# Refining an antibody Fv against a Parcubacteria GST N-terminal domain

The target was a GST N-terminal domain-containing protein from the Parcubacteria group. The binding site ran along one helix, through the loop after it, and onto neighboring strands and a second helix.

Target sequence: MLTLYLQPFCHYCERVLRFISEHELSVHTKDISREASVATELIALGGKRQVPYLIDETAGVSMYESADIIEYLKTHYVH

Starting antibody Fv: VH: EVQLLESGPELVRLGASVKVSCKASGYTFEDDVMYWVKQSHGKSLEWIGYILPLSGKASYNQKFKGKATLTVDKSSSTAFMHLNSLTSEDSAVYYCARSDFEGYENIAMAYWGQGTSVTVSS VL: DIVMTQAAPSVPVTPGESVSISCRSSKSFSKYQRDPQLYWFLQRPGQSPQLLIYRVSNRFSGVPDRFSGSGSGTAFTLRISKVEAEDVGVYYCMQKLLRIITFGGGTKLDVK

Modelled complex:
């Protein structure tokens, strides 16, 4: 299961979302601006108040940086 | 200045339960992550779980699921760990530890309580 | 399960010497985890653990610059230059990988 932490008006988040849409990937999204508890969850997992942040629960991998996220998704989820 | 004050030593019977408290002061309780750590005599540190005070949501080491329950009381800025069905294996010092901010970074287990000794007797 | 191994349970040292303490994880940080959550703690005799290093190489506030951390992948090192008497204690590494937090077995610094 893939989860992407993001917020509105985030240029780098939009890049990742566009990639996800173009390749029809299944990714659950969490908006850190809607609830303070979502931001705290992000910080507890990743250690930084920074978006976008991707979690691949099945692989046990997580990452910041939109370029890394896109490369990861491309390598592991796009055929 | 003391920032995490844990409850005092506990001598408890085999099969009973115990509740350890960790009172935070000098910081906004909801902004941190609260971690709980076990240290058996002469052994390493072992992570039990953490709790997010803002939501009350806890995450556990699989080994401690069913053994430990983490809760918070926001009004008293206190975190609690409940241990059930105590055995001799549960005799240990139990620490609370909290995160801290440094710039944009949240630093895990930056500050530690003094520890609570739990001794399980027959 | 993730295992953090500190192969040396004890390291003897003379004050003024430098020492390195090693830590190895059974699960590598991914190449995508550019700032791995690898921590070092010191537990002095009779005291609670205290944070020394976070995210591999960052000294926590108030930690002397004789402490430094390095490593990548599965292999990490804490270096203590010019060891002082107050550096005695047990040093623990810790890996945080998503929701999983794992401590190493500890390395006792035995100051002669």
């Amino acid at each position: 299961m893939l989860t992407l932490y993001l917020q509105p008006f985030c240029h780098y988040c939009e890049r990742v979302l566009r990639f996800i849409s173009e390749h029809e990937l299944s990714v659950h999204t969490k908006d850190i601006s809607r609830e303070a508890s979502v931001a705290t969850e992000l910080i507890a997992l990743g250690g930084k108040r920074q978006v976008p942040y991707l979690i691949d629960e099945t692989a046990g991998v997580s990452m910041y940086e939109s370029a890394d996220i896109i490369e990861y998704l491309k390598t592991h989820y796009v055929h | 200045e003391v920032q995490l004050l844990e409850s005092g030593p506990e001598l408890v019977r085999l099969g009973a339960s115990v509740k350890v408290s960790c009172k935070a002061s000098g910081y906004t309780f909801e902004d941190d992550v609260m971690y709980w750590v076990k240290q058996s005599h002469g052994k390493s540190l072992e992570w039990i779980g953490y709790i997010l005070p803002l939501s009350g949501k806890a995450s556990y080491n699989q080994k401690f699921k069913g053994k430990a329950t983490l809760t918070v009381d926001k009004s008293s800025s206190t975190a609690f760990m409940h241990l059930n069905s105590l055995t001799s294996e549960d005799s240990a010092v139990y620490y609370c530890a909290r995160s801290d901010f440094e710039g944009y970074e949240n630093i895990a287990m930056a500050y530690w309580g003094q520890g609570t000794s739990v001794t399980v007797s027959s | 399960d993730i295992v953090m191994t500190q192969a040396a349970p004890s390291v003897p040292v003379t004050p003024g010497e430098s020492v390195s303490i090693s830590c190895r994880s059974s699960k590598s940080f991914s190449k995508y985890q550019r700032d791995p959550q690898l921590y070092w703690f010191l537990q002095r005799p009779g005291q609670s653990p205290q944070l020394l290093i976070y995210r591999v190489s960052n000294r926590f506030s108030g930690v002397p610059d004789r402490f430094s951390g390095s490593g990548s992948g599965t292999a990490f090192t804490l270096r203590i230059s010019k060891v002082e008497a107050e550096d005695v204690g047990v040093y623990y590494c810790m890996q945080k990988l998503l929701r999983i937090i794992t401590f190493g077995g500890g390395t006792k610094l035995d100051v002669k």

All binding effects described here were estimated from modeled structures, and none was tested experimentally. Numbering is sequential along each chain, with no antibody scheme applied. Binder residues are labeled heavy or light, and unlabeled residues belong to the target.

At the start, the heavy chain lay against the target helix from A36 to A44 and reached the G47–R49 loop with CDR-H3. The light chain met L45, the strands around I55 and M63, and the charged residues K48, E57 and D68. Each round mutated the working design, meaning the best one found so far, and was judged against it.

## Round 1: heavy N106S/light I100T

The predicted affinity of the heavy N106S/light I100T variant came out ahead of the starting design, and both mutations were kept. In CDR-H3, serine preserved the backbone hydrogen bond to G47 and nestled against that glycine, whereas asparagine had leaned on I43. Heavy L54 lost its contact with S37. Light position 100 made no lasting contact either way, so the serine seemed the likelier cause, though this round did not separate them.

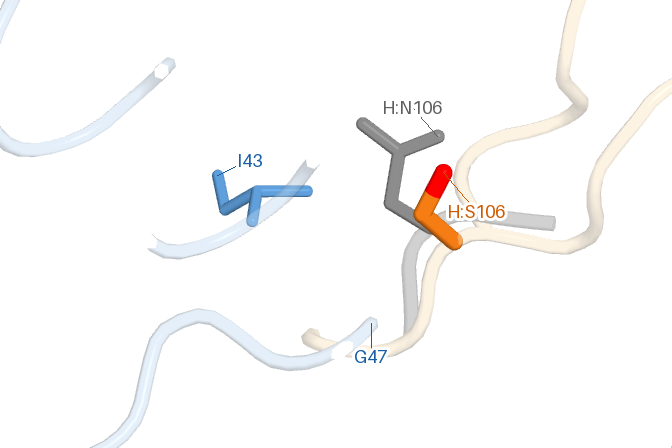
Heavy N106S beside I43 and G47, with the old side chain in gray, the new one in orange and target residues in blue. Throughout, dashed lines are the polar contacts of just the one model drawn; the description keeps to bonds found in a majority of the models.

## Round 2: light D35E/R99G

Introducing light D35E/R99G sharply decreased the modeled affinity, and the pair was dropped. Two salt bridges disappeared: glutamate did not hold K48 as aspartate had, despite its identical charge, and glycine had nothing to offer E57. Packing against L45 also dwindled. Either mutation could have done most of the damage.

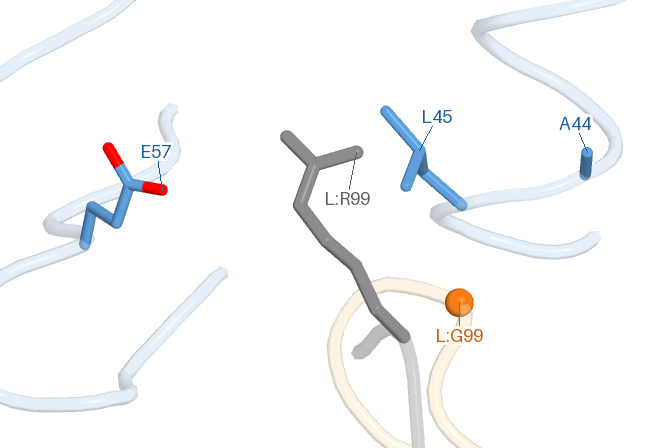
Light R99G with target A44, L45 and E57.

## Round 3: heavy Y104T

The computed verdict on heavy Y104T was essentially unchanged binding, so tyrosine stayed. This CDR-H3 residue hydrogen-bonded to R49 backbone to backbone, and threonine did the same, which probably explains why the ring was dispensable.

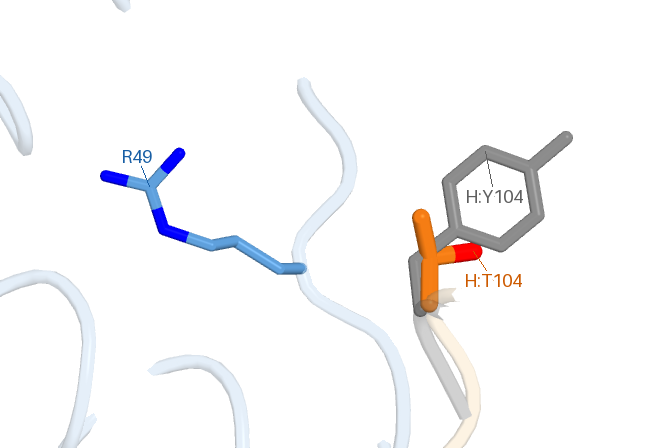
Heavy Y104T next to target R49.

## Round 4: heavy F101M

The heavy F101M variant was predicted to perform better than the working design, and replaced it. Both side chains rested on I43, and heavy Y104 picked up a contact with K48. Flexible methionine may have fitted around the branched isoleucine more comfortably than a rigid ring.

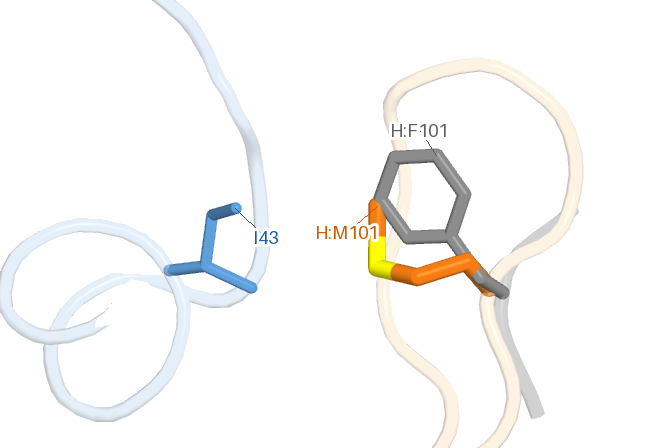
Heavy F101M alongside target I43.

## Round 5: heavy F29S/light Q37R

Heavy F29S/light Q37R was tried next; binding rose, per the model, and both were carried forward. In the working design, the CDR-L1 glutamine had only grazed G46 and G47. Arginine, longer and rich in hydrogen-bond donors, bonded to the L45 backbone and lay against G46.

Heavy position 29 had no persistent target contact before or after, but nearby heavy D31 gained a hydrogen bond to T40, perhaps through a shift in CDR-H1. Light L98 lost its contact with G60, and light R99 its contact with L45. The gain could not be assigned to either mutation alone.

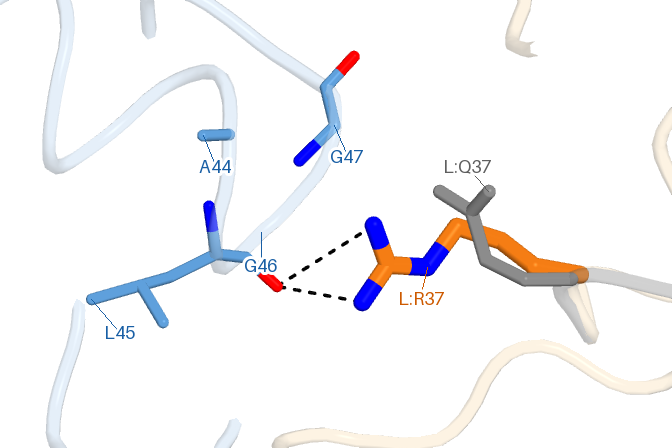
Light Q37R with the target stretch from A44 to G47.

## Round 6: heavy D31Q

The binder was modified through heavy D31Q, and its expected affinity held steady; aspartate was retained. Glutamine kept the packing on I43 but gave up the T40 hydrogen bond and a salt bridge to R49. Those polar interactions may have earned little more than the cost of stripping water from them.

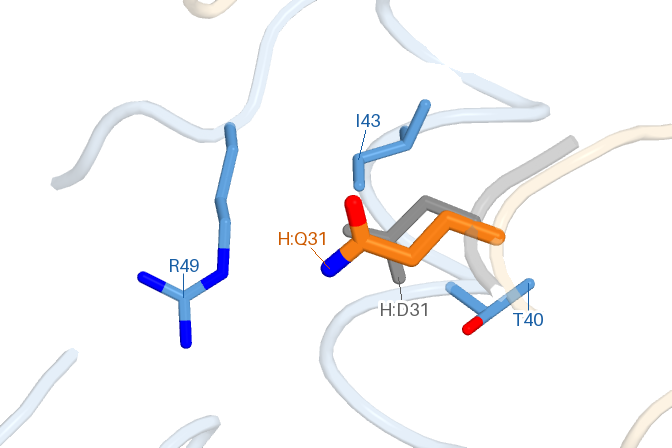
Heavy D31Q among target T40, I43 and R49.

## Round 7: heavy E105N

Set against the working design, heavy E105N came out even in predicted affinity and was not adopted. Glutamate and asparagine both merely brushed G47 and K48, so the negative charge apparently gained little from the nearby lysine.

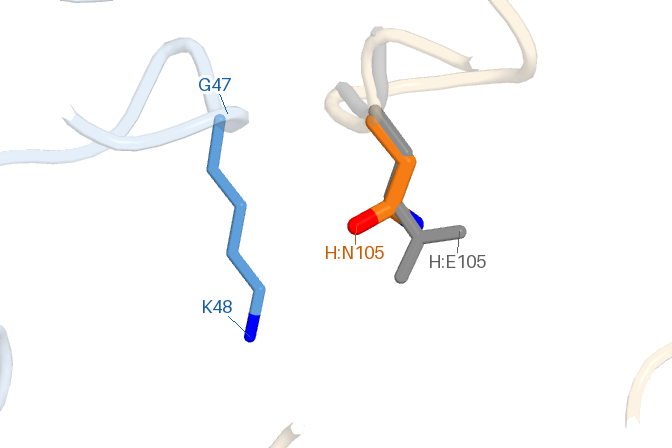
Heavy E105N near target G47 and K48.

## Round 8: light L98G

Introducing light L98G greatly decreased the computed affinity, and leucine stayed. From CDR-L3 it had covered L45 and I55, a hydrophobic patch between helix and strand. Glycine scarcely reached L45. Light R99 regained contact there, but that apparently could not replace the lost nonpolar packing.

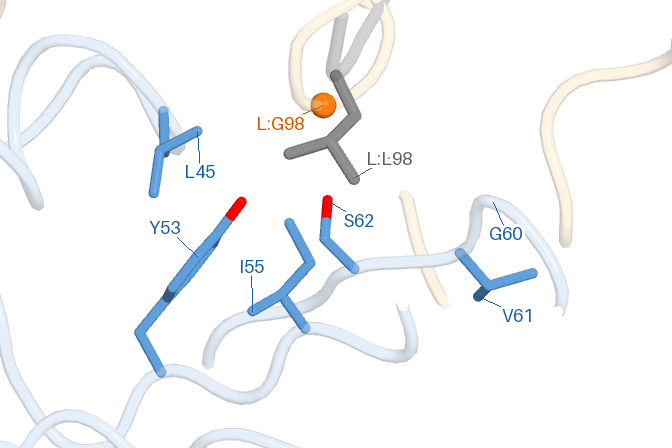
Light L98G with target L45, I55 and neighboring strand residues.

## Round 9: heavy Y104T/E105N

For heavy Y104T/E105N, the model's verdict was about the same binding, and the working design stood. The backbone bond to R49 survived, threonine added some packing on that residue, and asparagine stayed at the fringe of G47 and K48. Two individually neutral mutations remained neutral together.

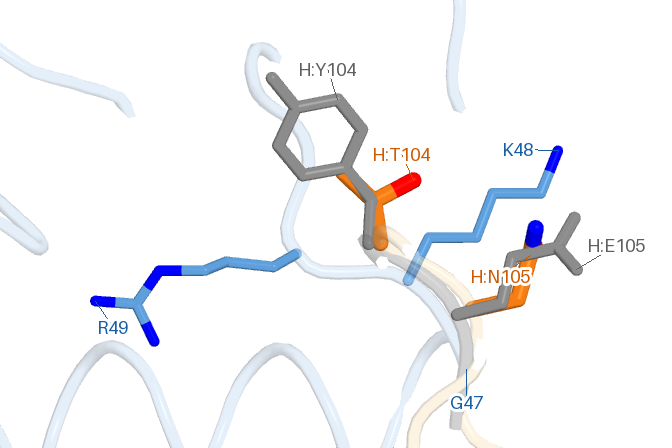
Heavy Y104T/E105N along target G47, K48 and R49.

## Round 10: heavy Y50V/light R99K

The heavy Y50V/light R99K variant performed far worse than the working design in the prediction and was discarded. Valine lost the tyrosine's contact with A44, and heavy V33 came away from A44 too. Lysine preserved the E57 salt bridge. That pointed toward lost packing around the alanine, although lysine may also have been an imperfect substitute for arginine.

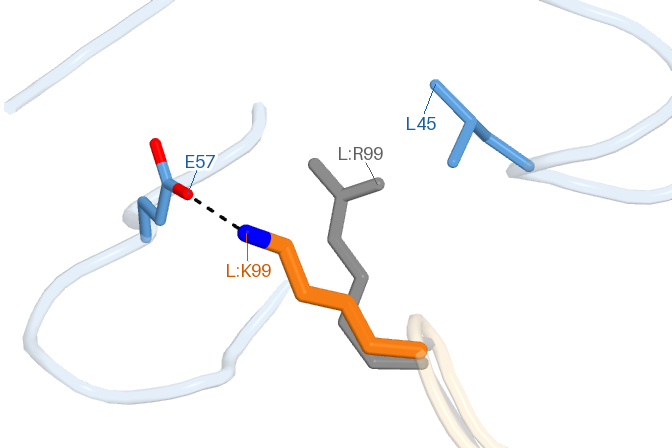
Light R99K with target L45 and E57.

## Round 11: light R99I

Light R99I was tried alone; modeled binding dropped, and arginine was kept. Isoleucine forfeited the E57 salt bridge and only skimmed L45, while light L98 also slipped off L45. A long, positively charged side chain appeared to suit this position better than a branched hydrophobic one.

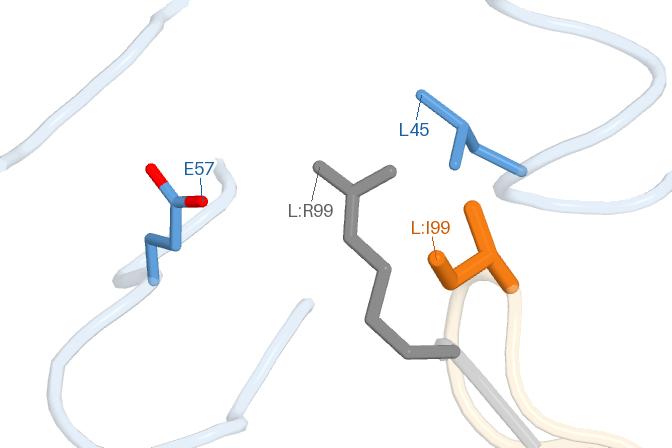
Light R99I beside target L45 and E57.

## Round 12: heavy V33L/Y50R

With heavy V33L/Y50R, the binder's predicted affinity fell steeply, and neither mutation was kept. Both new side chains still touched A44, so the contacts did not explain the loss. Crowding by leucine or an unpaired, partly buried arginine charge were possible causes.

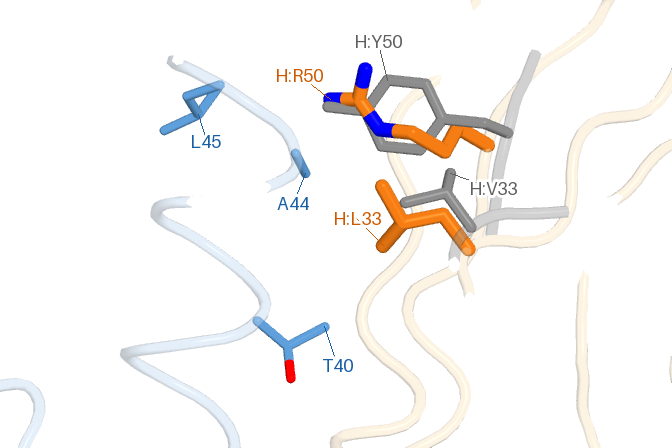
Heavy V33L/Y50R with target T40, A44 and L45.

## Round 13: heavy Y50F/S106D

The computed affinity of heavy Y50F/S106D came out behind the working design, which remained in place. Phenylalanine, lacking only the hydroxyl, no longer held contact with A44. Aspartate kept both interactions with G47 but also brought a charge against nonpolar I43. Either could have been costly.

Elsewhere, light L98 left L45 while light R99 settled on it, heavy L54 touched S37, and light R37 bonded to the A44 backbone. These added contacts did not rescue the prediction.

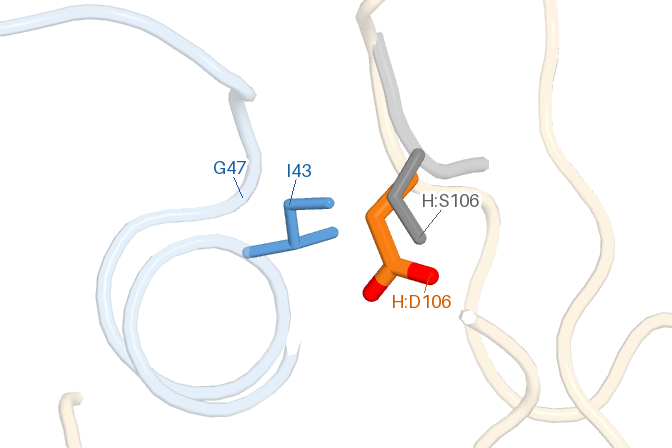
Heavy S106D next to target I43 and G47.

## Round 14: heavy S106N

Restoring the original residue with heavy S106N decreased the predicted affinity, so serine stayed. Asparagine retained the G47 hydrogen bond and packing and even added contact with I43. This reversion isolated a benefit of the serine from round 1, and suggested that a small side chain sat more easily where the two backbones met.

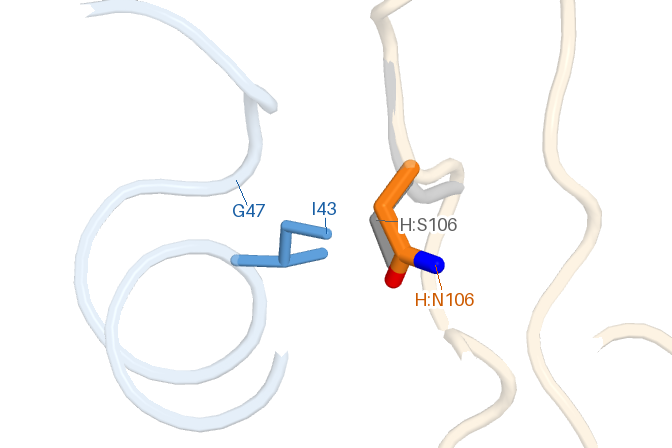
Heavy S106N with target I43 and G47.

## Round 15: light R34L/D35A

The modeled verdict on light R34L/D35A was greatly reduced binding, and the pair was set aside. Light R34 had formed a salt bridge with D68, and light D35 with K48. Neither nonpolar replacement kept a stable contact, and light Y32 lost its packing on D68. As in round 2, a large fall accompanied the loss of the K48 bridge together with another, leaving their separate worth unknown.

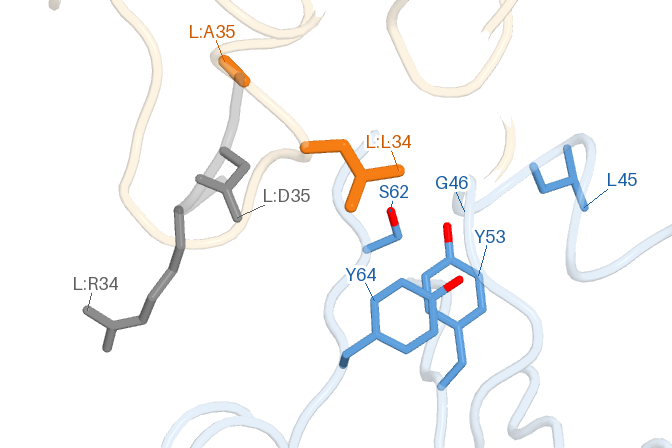
Light R34L/D35A, with the old binder laid onto the new pose, near target L45, G46, Y53, S62 and Y64.

## Round 16: heavy M101L/light R37Q

The heavy M101L/light R37Q variant was expected to perform worse than the working design and went no further. Leucine hardly reached I43, and glutamine lost the L45 backbone bond and the close fit on G46. Heavy Y50 left A44 and light L98 traded L45 for G60, while light Y32 gained E71 and light R99 gained L45. Both mutated positions loosened, so both may have contributed.

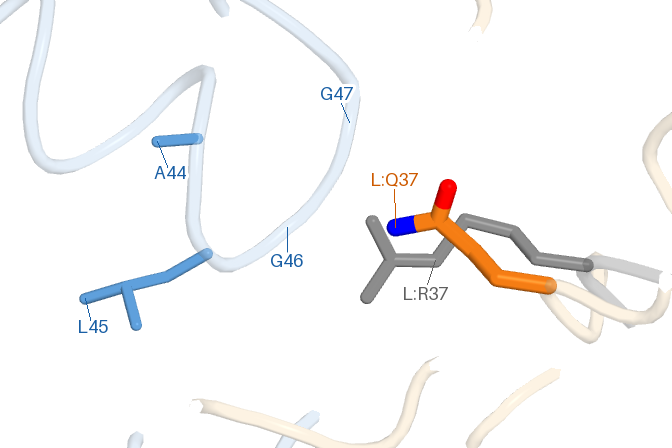
Light R37Q along target A44, L45, G46 and G47.

## Round 17: heavy D31V/light L98Y

When heavy D31V/light L98Y was tried, binding dropped sharply in the model, and both were rejected. Valine kept I43 but lost the polar contacts to T40 and R49, as glutamine had done harmlessly in round 6. Suspicion therefore fell on tyrosine, even though it retained L45 and I55, added G60 and S62, and hydrogen-bonded to E57. Its bulk or polarity may have suited the patch poorly, but a penalty from valine could not be excluded.

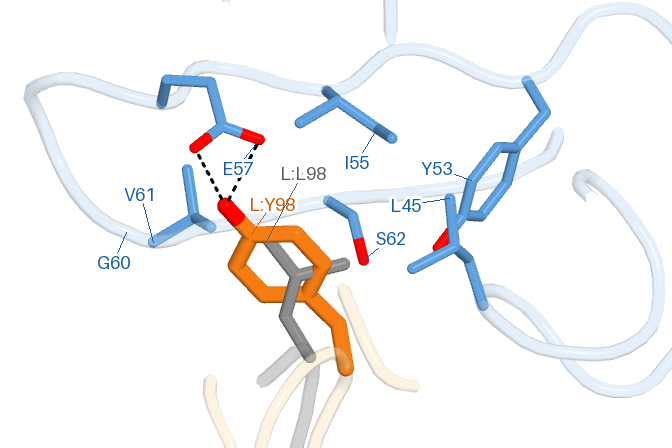
Light L98Y with target residues including L45, I55, E57, G60 and S62.

## Round 18: light K96I

Modified through light K96I, the binder held steady in predicted affinity, and lysine was retained. Isoleucine lost the hydrogen bond to the A44 backbone, but light R37 formed one there, possibly compensating. Light L98 shifted from L45 to G60 as light R99 took up contact with L45.

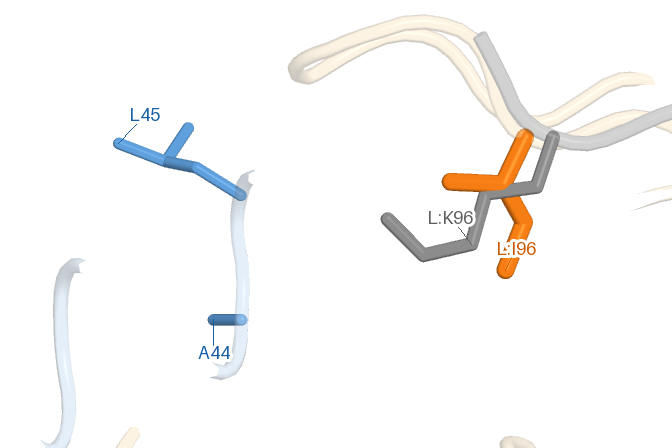
Light K96I beside target A44 and L45.

## The final design and what the target favored

The best design emerged from round 5 and carried heavy F29S/F101M/N106S and light Q37R/I100T. It was predicted to bind far better than the start, with a confidently modeled interface.

Final sequence: VH: EVQLLESGPELVRLGASVKVSCKASGYTSEDDVMYWVKQSHGKSLEWIGYILPLSGKASYNQKFKGKATLTVDKSSSTAFMHLNSLTSEDSAVYYCARSDMEGYESIAMAYWGQGTSVTVSS VL: DIVMTQAAPSVPVTPGESVSISCRSSKSFSKYQRDPRLYWFLQRPGQSPQLLIYRVSNRFSGVPDRFSGSGSGTAFTLRISKVEAEDVGVYYCMQKLLRTITFGGGTKLDVK

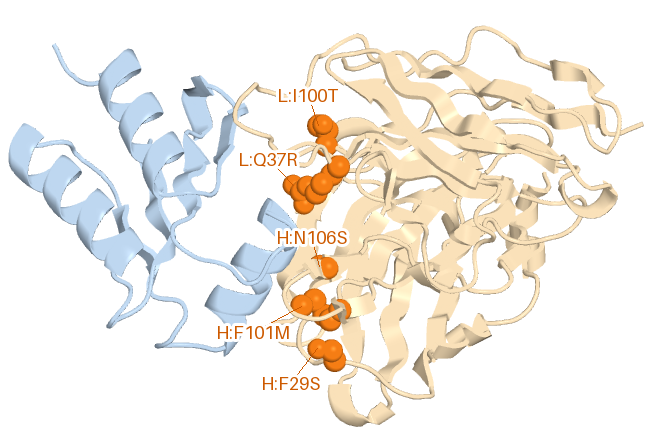
The whole final complex, with the target in pale blue, the binder in pale orange and side chains that differ from the start as orange spheres.

The predictions favored a close fit around the end of the target helix. That meant methionine at heavy 101 against I43, valine at heavy 33 and tyrosine at heavy 50 around A44, and a small serine at heavy 106 against G47. Leucine at light 98 covered L45 and I55. Arginine at light 37 suited the L45 backbone, though it was never tested alone.

Around this core, the models favored complementary charges on the light chain: light R99 for E57 and, on the evidence of paired mutations, light R34 for D68 and light D35 for K48. Heavy 31, 104 and 105 and light 96 each tolerated a substitution.

The predictions argued against removing those light-chain salt bridges, stripping the side chain from light 98, or enlarging heavy 106. Paired mutations also cautioned against tyrosine at light 98 and against replacing heavy Y50. Extra contacts alone were no guarantee of better predicted binding; side-chain size and charge had to suit the local surface.